# Fitting an antibody to a glutamate-rich surface

Glutamates are demanding partners: a binder that covers one must replace the water around it with hydrogen bonds or positive charge. This site, on a transcriptional regulator from Ralstonia mannitolilytica, spreads several across helix and loop, mixed with arginines and nonpolar side chains.

Target sequence: MVDFMRRITSLLSIEQQCLMFGKQCFMLVSMSKVDPQALEAIREAVEKVGGPSSLARLLMITPQMVTQWISEDEKRRRPVAAIHCPSIESATGISRKRLRPADWQRLWPELQEREGAAA

Starting antibody Fv: VH: QVQLQESGPGLVKPSQTLSLTCSFSGFSLSDLYMKVGWIRQPSGKGLEWLAHISWDDSKSYNPSLKSRLTISKDTSKNQVSLKITSVTAADTAVYFCARRGISYSRLKDWGQGTLVTVSS VL: DIQMTQSTSSLSASVGDRVTITCRASQDISGYLSWYQQKPGKAVKLLIYYANRLQSGVPSRFSGSGSGTDYTLTISSLQQEDFATYFCLQLKSKPLTFGQGTKLEIK

Predicted complex (target, then binder):
């Protein structure tokens, strides 16, 4: 629990942290930072489809939302929303596990069976 | 298909200014977060990053050479230029240009390089 | 500035050998490291990016590993075409800095 909460806190905005932990939410002084692996993954996805506007069109969202995912400004940068990760993977081949490295196992538990070890 | 090609004078005399041009196709330097940079390699030695210029015209230089370097771009011609002033024999090298795209973890596309010799 | 060190300047190996080349950063680069292959008369070729991601079109015998300050390129079974110079590049912070290179020679 503590390790999971620390990982989530480091990756989420204050509002997302409150939503993740339910009704007993309190305002935390957060230094949310997008995981570098996730940032690289979404930047690869955007590059592969030809730019932020192209990905936004494929996902039927605003280009501003995509620009926040890839922003060079850490204060404006936001993690890729989980709801969009399967569509990004389908369109680009970039794994949703790379897009959400801290919590993909909780979000998509079915993917753990595909990586189960032989033996 | 991304391509980059360097052009330069081949031979430059000491104390003169070395001018290099990178011509590219398959992307625009107006594309968000695109960067084109210069790297050099003296014969038999390691590579040295010199400078890059970004889509928003911001510029970055290697601090060890900054006083001698000027990078510029002409987005309409798909060109990036580098000038190195007051050259010496230590500036003899193969000069490469390379693209750094939205993905920042790599220099994905390189030119073939152009040799510049500084000799009297 | 972040210094990148490839402590081995040359290696001799035979076809079929497993080869490792190590690159060390003077401070944490958080996986912002790429590996390149350079052959005389040929364009520089990207092999590995973000420490362990294989570039499209690069044979699977190439792999990368490492984190923090210590990174390794591995060639699992050396082929004739793999004799070349290999160097790493850190892209965490400016100035971008390269390792000195490791020349892989046939023995």
């Amino acid at each position: 629990m503590v390790d999971f909460m620390r990982r989530i806190t480091s990756l989420l905005s204050i509002e997302q942290q409150c939503l993740m932990f339910g009704k007993q939410c309190f305002m935390l002084v957060s230094m949310s930072k997008v995981d570098p692996q996730a940032l690289e993954a979404i930047r690869e996805a955007v590059e592969k489809v030809g730019g932020p506007s192209s990905l936004a069109r494929l996902l039927m969202i605003t280009p501003q939302m995509v620009t926040q995912w890839i922003s060079e400004d850490e204060k404006r940068r936001r993690p890729v929303a989980a709801i969009h990760c399967p569509s990004i993977e389908s369109a680009t081949g970039i794994s949703r596990k790379r897009l959400r490295p801290a919590d993909w196992q909780r979000l998509w538990p079915e993917l753990q069976e595909r990586e189960g070890a032989a033996a | 298909q991304v391509q980059l090609q360097e052009s330069g004078p081949g031979l430059v005399k000491p104390s003169q200014t070395l001018s290099l041009t990178c011509s590219f196709s398959g992307f625009s330097l107006s594309d968000l977060y695109m960067k084109v940079g210069w790297i050099r390699q003296p014969s038999g030695k390691g590579l040295e990053w010199l400078a890059h210029i970004s889509w928003d015209d911001s510029k970055s230089y290697n601090p060890s050479l900054k006083s001698r370097l000027t990078i510029s771009k002409d987005t309409s011609k798909n060109q990036v230029s580098l000038k190195i002033t007051s050259v010496t024999a230590a500036d003899t090298a193969v000069y490469f240009c390379a693209r750094r795209g939205i993905s920042y973890s790599r220099l994905k596309d390189w030119g073939q390089g152009t040799l510049v010799t500084v000799s009297s | 500035d972040i210094q990148m060190t490839q402590s081995t300047s040359s290696l001799s190996a035979s076809v079929g050998d497993r080869v490792t080349i190590t690159c060390r950063a003077s401070q944490d680069i958080s996986g912002y490291l790429s590996w390149y292959q350079q052959k005389p008369g040929k364009a520089v070729k990207l092999l590995i990016y973000y420490a362990n991601r294989l570039q499209s079109g690069v044979p699977s015998r190439f792999s990368g590993s490492g984190s923090g300050t210590d990174y390794t390129l591995t060639i699992s079974s050396l082929q004739q075409e793999d004799f070349a110079t290999y160097f790493c590049l850190q892209l965490k912070s400016k100035p971008l800095t390269f390792g000195q290179g490791t020349k892989l020679e046939i023995k």

Numbering is sequential along each chain. All structures and binding outcomes here are computed, and none has been tested experimentally.

Initially, heavy CDR-H3 meets the target's E40, R43 and E47, heavy CDR-H1 reaches the target's E72, and the light chain touches the target's E40, E44 and R98. Each variant is built on the reference, the best design so far.

## Heavy I102W and S103T, light Y50M

This variant changes heavy I to W at position 102, heavy S to T at 103, and light Y to M at 50. In silico, affinity falls far below the reference.

Heavy I102 originally lies against the target's R43 and E47, while heavy S103 and light Y50 contact its E40. The variant has no reliable pose, and no single change can be blamed.

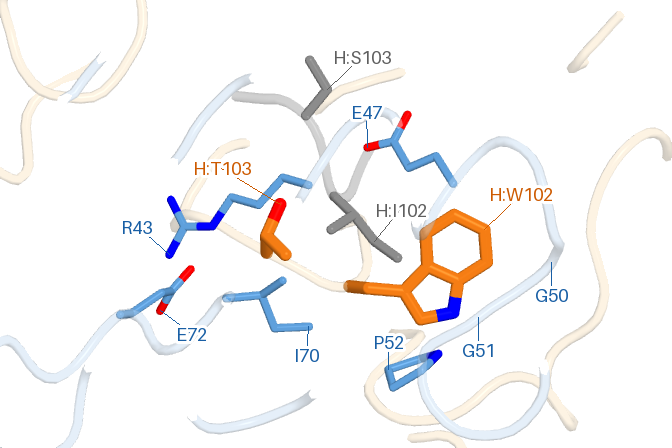
Heavy I102W and S103T near the target's R43 and E47, with old side chains gray, new ones orange and target residues blue. The close-ups each come from a single predicted structure, whose polar contacts are dashed; some don't hold up in repeat predictions, and the text doesn't count them.

## Heavy S105V

With heavy S to V at position 105, one would expect binding about as tight as the reference's.

A hydrogen bond to the target's E40 becomes simple packing, and heavy L32 picks up the target's T67. Close contact may compensate for the missing hydroxyl. Serine stays.

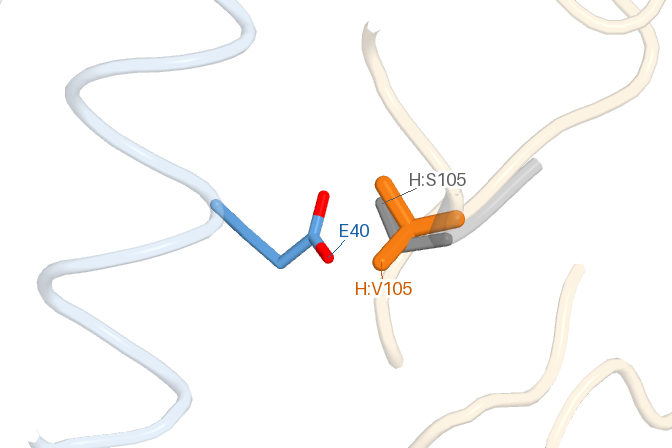
Heavy S105V beside the target's E40.

## Heavy R106Y, light Y32K and Y50F

Here heavy R becomes Y at position 106, light Y becomes K at 32, and light Y becomes F at 50. The variant is predicted to be a much worse binder.

The changes remove a salt bridge to the target's E47 and alter residues that graze its P36 and rest on its E40. No dependable pose emerges to separate their effects.

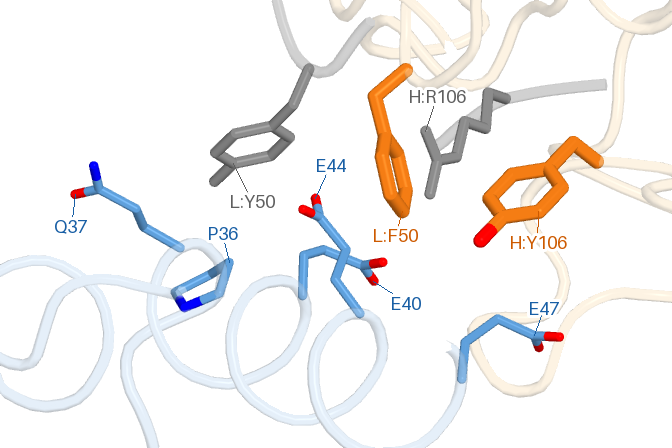
Light Y50F and heavy R106Y with the target's P36, Q37, E40, E44 and E47.

## Heavy K35R

Carrying heavy K to R at position 35, the binder is modelled to bind better, and becomes the reference.

Both residues form a salt bridge with the target's E72, but arginine's broad guanidinium group may meet the carboxylate more favorably. The gain comes even though heavy Y104 loses its hold on that glutamate.

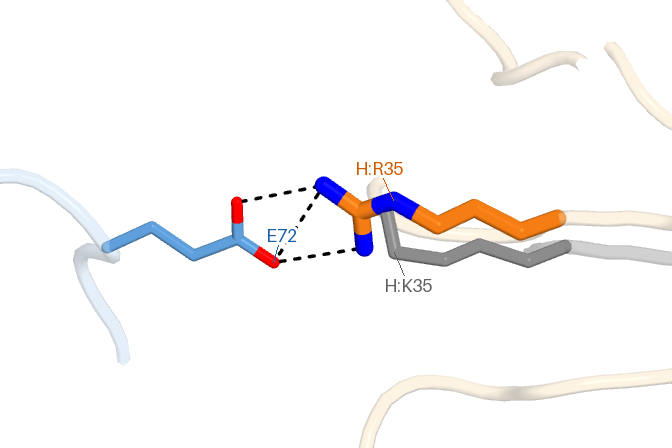
Heavy K35R beside the target's E72.

## Heavy R106L

Heavy R to L at position 106 sends predicted binding sharply down.

Leucine cannot replace arginine's salt bridge to the target's E47, and the model finds no convincing pose. Positive charge here probably matters in this reference, though arginine could also support the loop's shape.

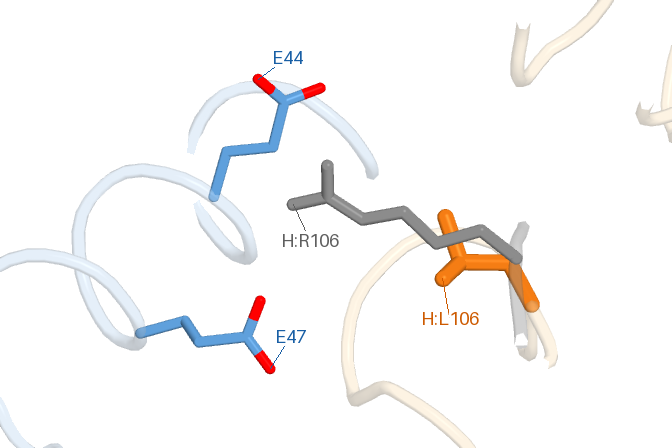
Heavy R106L, laid onto the earlier pose, near the target's E44 and E47.

## Heavy S105D, light Y32F and Y50T

Next come heavy S to D at position 105, light Y to F at 32, and light Y to T at 50. Computed affinity drops steeply.

In the reference, heavy S105 hydrogen-bonds to the target's E40, light Y32 touches its P36, and light Y50 contacts its Q37 and E40. Aspartate beside glutamate could be repulsive, but without a trustworthy pose or separate changes, that remains a guess.

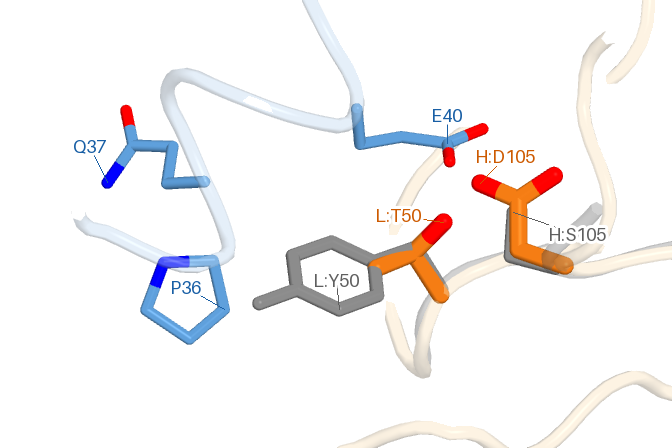
Light Y50T and heavy S105D, laid onto the earlier pose, near the target's P36, Q37 and E40.

## Heavy Y104Q

Changing heavy Y to Q at position 104 is expected to tighten binding, and this variant becomes the reference.

The tyrosine now only brushes the target's E40 and R43. Glutamine's flexible amide hydrogen-bonds to the target's E72, while heavy S103 gains a backbone hydrogen bond to its E47. A slimmer polar side chain seems to fit better.

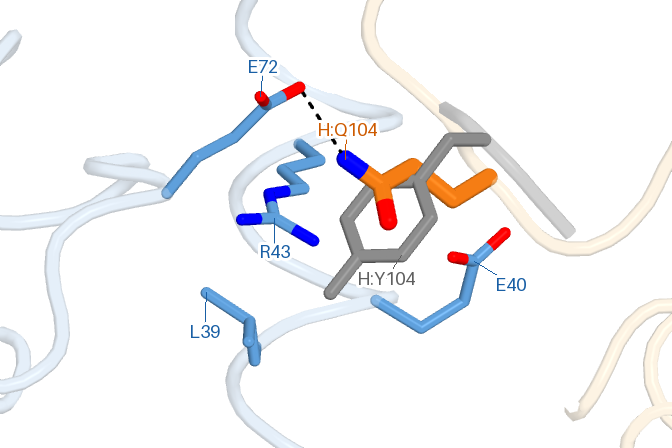
Heavy Y104Q among the target's E40, R43 and E72.

## Heavy S105G

Heavy S to G at position 105 makes a far worse predicted binder.

Serine's hydrogen bond to the target's E40 gives way to faint contact. Glycine offers neither a hydroxyl nor valine's packing, and may also loosen the loop.

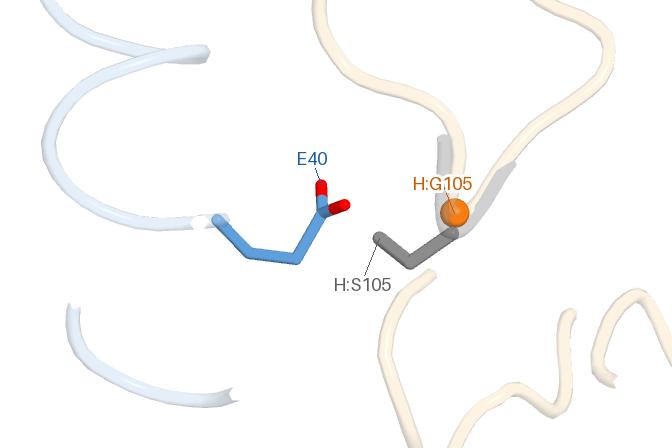
Heavy S105G beside the target's E40.

## Heavy I102P

With heavy I to P at position 102, the binder is predicted to bind worse than the reference.

Proline still sits against the target's R43 and E47, but the backbone hydrogen bond to E47 disappears. Proline has no backbone NH to donate, a likely explanation.

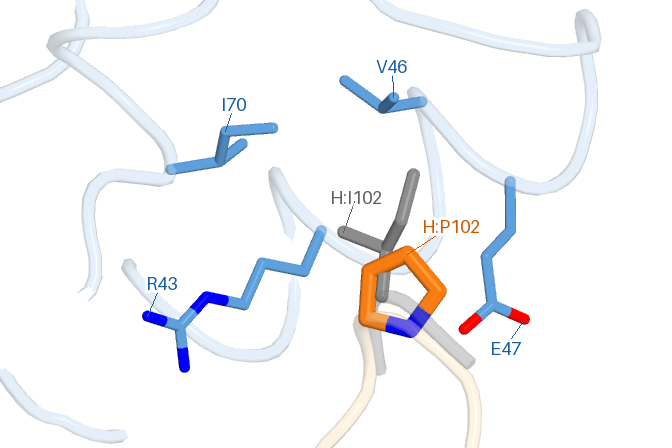
Heavy I102P with the target's R43, V46, E47 and I70.

## Heavy M34N and I102Y, light Y49H

This variant combines heavy M to N at position 34, heavy I to Y at 102, and light Y to H at 49. Modelled binding goes up, and all three enter the reference.

Heavy Y102 keeps the backbone bond to the target's E47 and, leaving its R43, spreads across its V46, G51 and P52. Light H49 touches the target's E44 without tyrosine's hydrogen bond. Neither residue at heavy 34 makes steady contact.

Heavy R99 replaces heavy R106 as salt-bridge partner of the target's E47, which heavy K108 now also touches, and heavy Q104 loses its bond to the target's E72. The wider aromatic contact is a plausible contributor, but credit belongs to the combination.

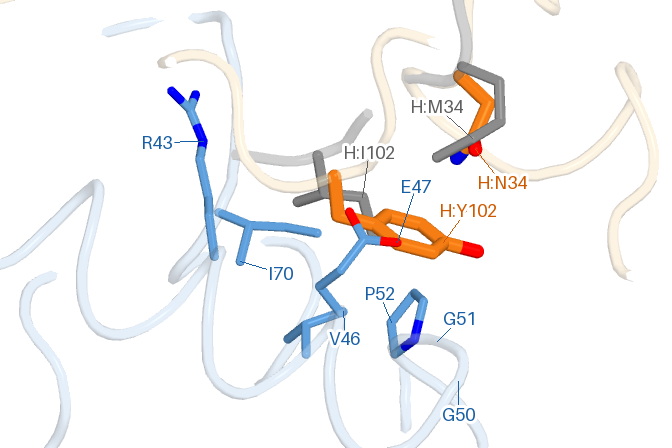
Heavy I102Y and M34N, with the target's V46, E47, G51 and P52.

## Heavy Y33N

After heavy Y to N at position 33, computed affinity declines greatly.

Tyrosine covers the target's I70, S71 and E72 and hydrogen-bonds to E72's backbone. Asparagine bonds to I70's backbone and still touches E72, but loses S71. Light Y50 also leaves the target's E40. The new bond apparently cannot replace a broad ring.

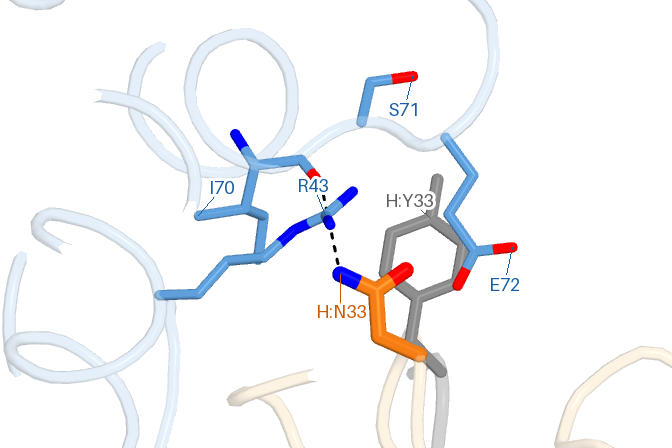
Heavy Y33N beside the target's I70, S71 and E72.

## Heavy Q104K

One would expect heavy Q to K at position 104 to bind more tightly, so lysine joins the reference.

Like glutamine, it makes a backbone hydrogen bond to the target's E40 and lies along its R43. It adds a salt bridge to the target's E72, which probably outweighs heavy K108's lost contact with the target's E47.

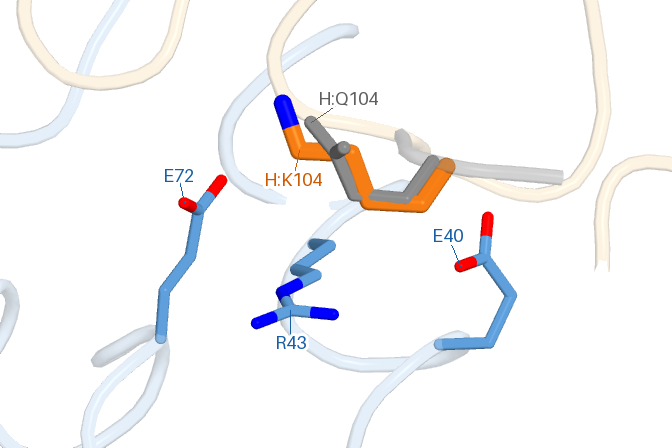
Heavy Q104K among the target's E40, R43 and E72.

## Heavy S105F

The variant with heavy S to F at position 105 is a much poorer binder in the model.

Serine holds the target's E40 through packing plus backbone and side-chain hydrogen bonds. Phenylalanine hardly reaches it, suggesting the ring is too bulky to settle there.

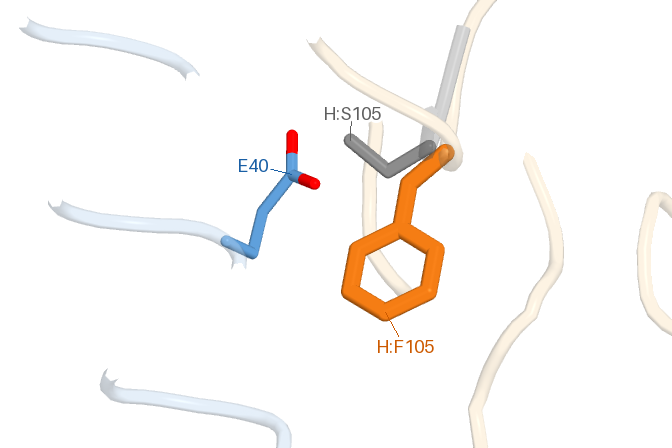
Heavy S105F beside the target's E40.

## Heavy Y102K

Carrying heavy Y to K at position 102, the binder is expected to bind far worse.

Tyrosine spans the target's V46, E47, G51 and P52, whereas lysine yields no credible pose. Despite the nearby glutamate, this largely nonpolar patch seems a poor home for a charge.

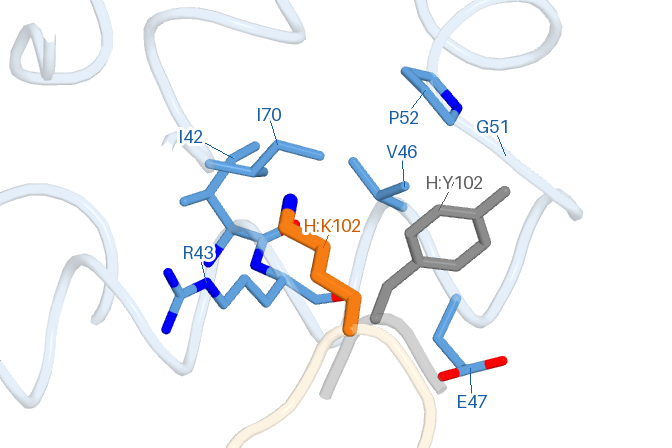
Heavy Y102K, laid onto the earlier pose, near the target's V46, E47, G51 and P52.

## Heavy Y33H

Heavy Y to H at position 33 takes predicted binding far down.

Histidine retains the target's I70 and E72, even hydrogen-bonding to the latter, but like asparagine it misses S71. Elsewhere, heavy Y102 and R106 gain contacts, while heavy L32 leaves the target's T67 and heavy S105 loses part of its grip on the target's E40. The smaller ring may reseat the whole interface.

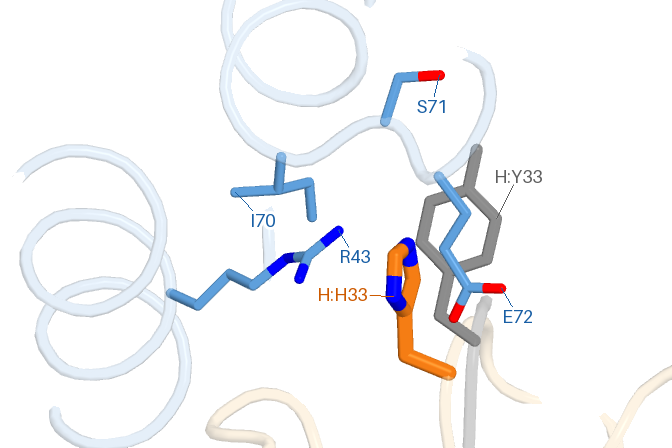
Heavy Y33H beside the target's I70, S71 and E72.

## Heavy Y102P

With heavy Y to P at position 102, in silico affinity declines.

Proline touches only the target's E47 and again lacks the backbone bond. Heavy K104 loses the target's R43 and E72, and heavy R106's restored salt bridge to the target's E47 appears not to compensate.

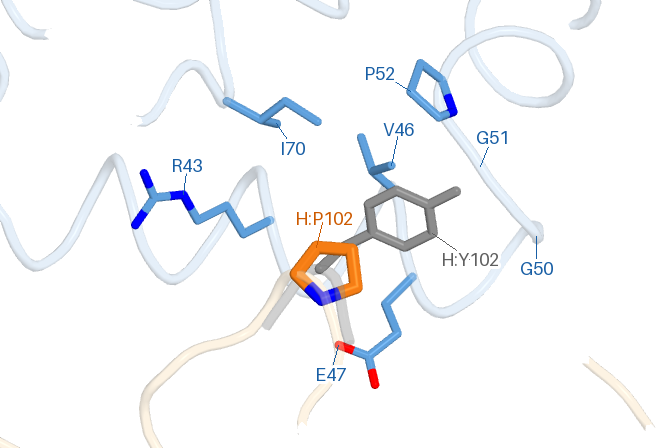
Heavy Y102P with the target's V46, E47, G51 and P52.

## What this target wants

The best design is the Q104K variant, carrying heavy M34N, K35R, I102Y and Y104K plus light Y49H relative to the start. It is predicted to bind far better than the start, with a confidently modelled interface.

Final sequence: VH: QVQLQESGPGLVKPSQTLSLTCSFSGFSLSDLYNRVGWIRQPSGKGLEWLAHISWDDSKSYNPSLKSRLTISKDTSKNQVSLKITSVTAADTAVYFCARRGYSKSRLKDWGQGTLVTVSS VL: DIQMTQSTSSLSASVGDRVTITCRASQDISGYLSWYQQKPGKAVKLLIHYANRLQSGVPSRFSGSGSGTDYTLTISSLQQEDFATYFCLQLKSKPLTFGQGTKLEIK

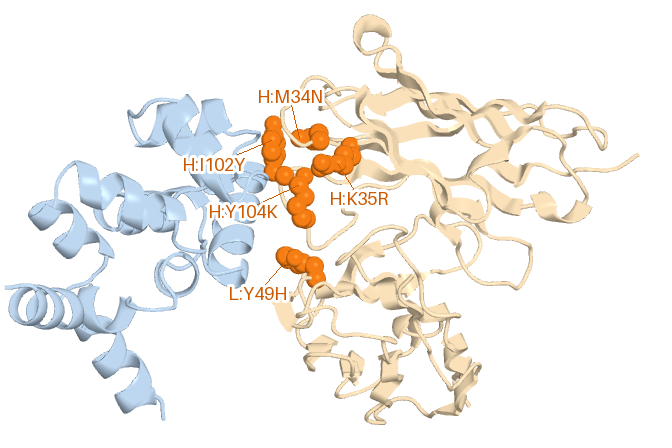
The final complex, target pale blue and binder pale orange, with side chains that differ from the start as orange spheres.

The predictions favor positive charge placed where it reaches a glutamate: heavy R35 and K104 for the target's E72, and an arginine, finally heavy R99, for its E47. They favor tyrosine at heavy 33 over the target's I70 to E72, and an uncharged residue with a backbone NH at heavy 102, tyrosine in the best design. Around the target's E40, they favor keeping heavy S103's hydrogen bond and a small side chain at heavy 105, serine or valine.

They disfavor shrinking heavy Y33, proline or lysine at heavy 102, glycine or phenylalanine at heavy 105, and leucine at heavy 106. Light Y50, against the target's Q37 and E40, is prudent to keep, although its replacements only appear alongside other changes.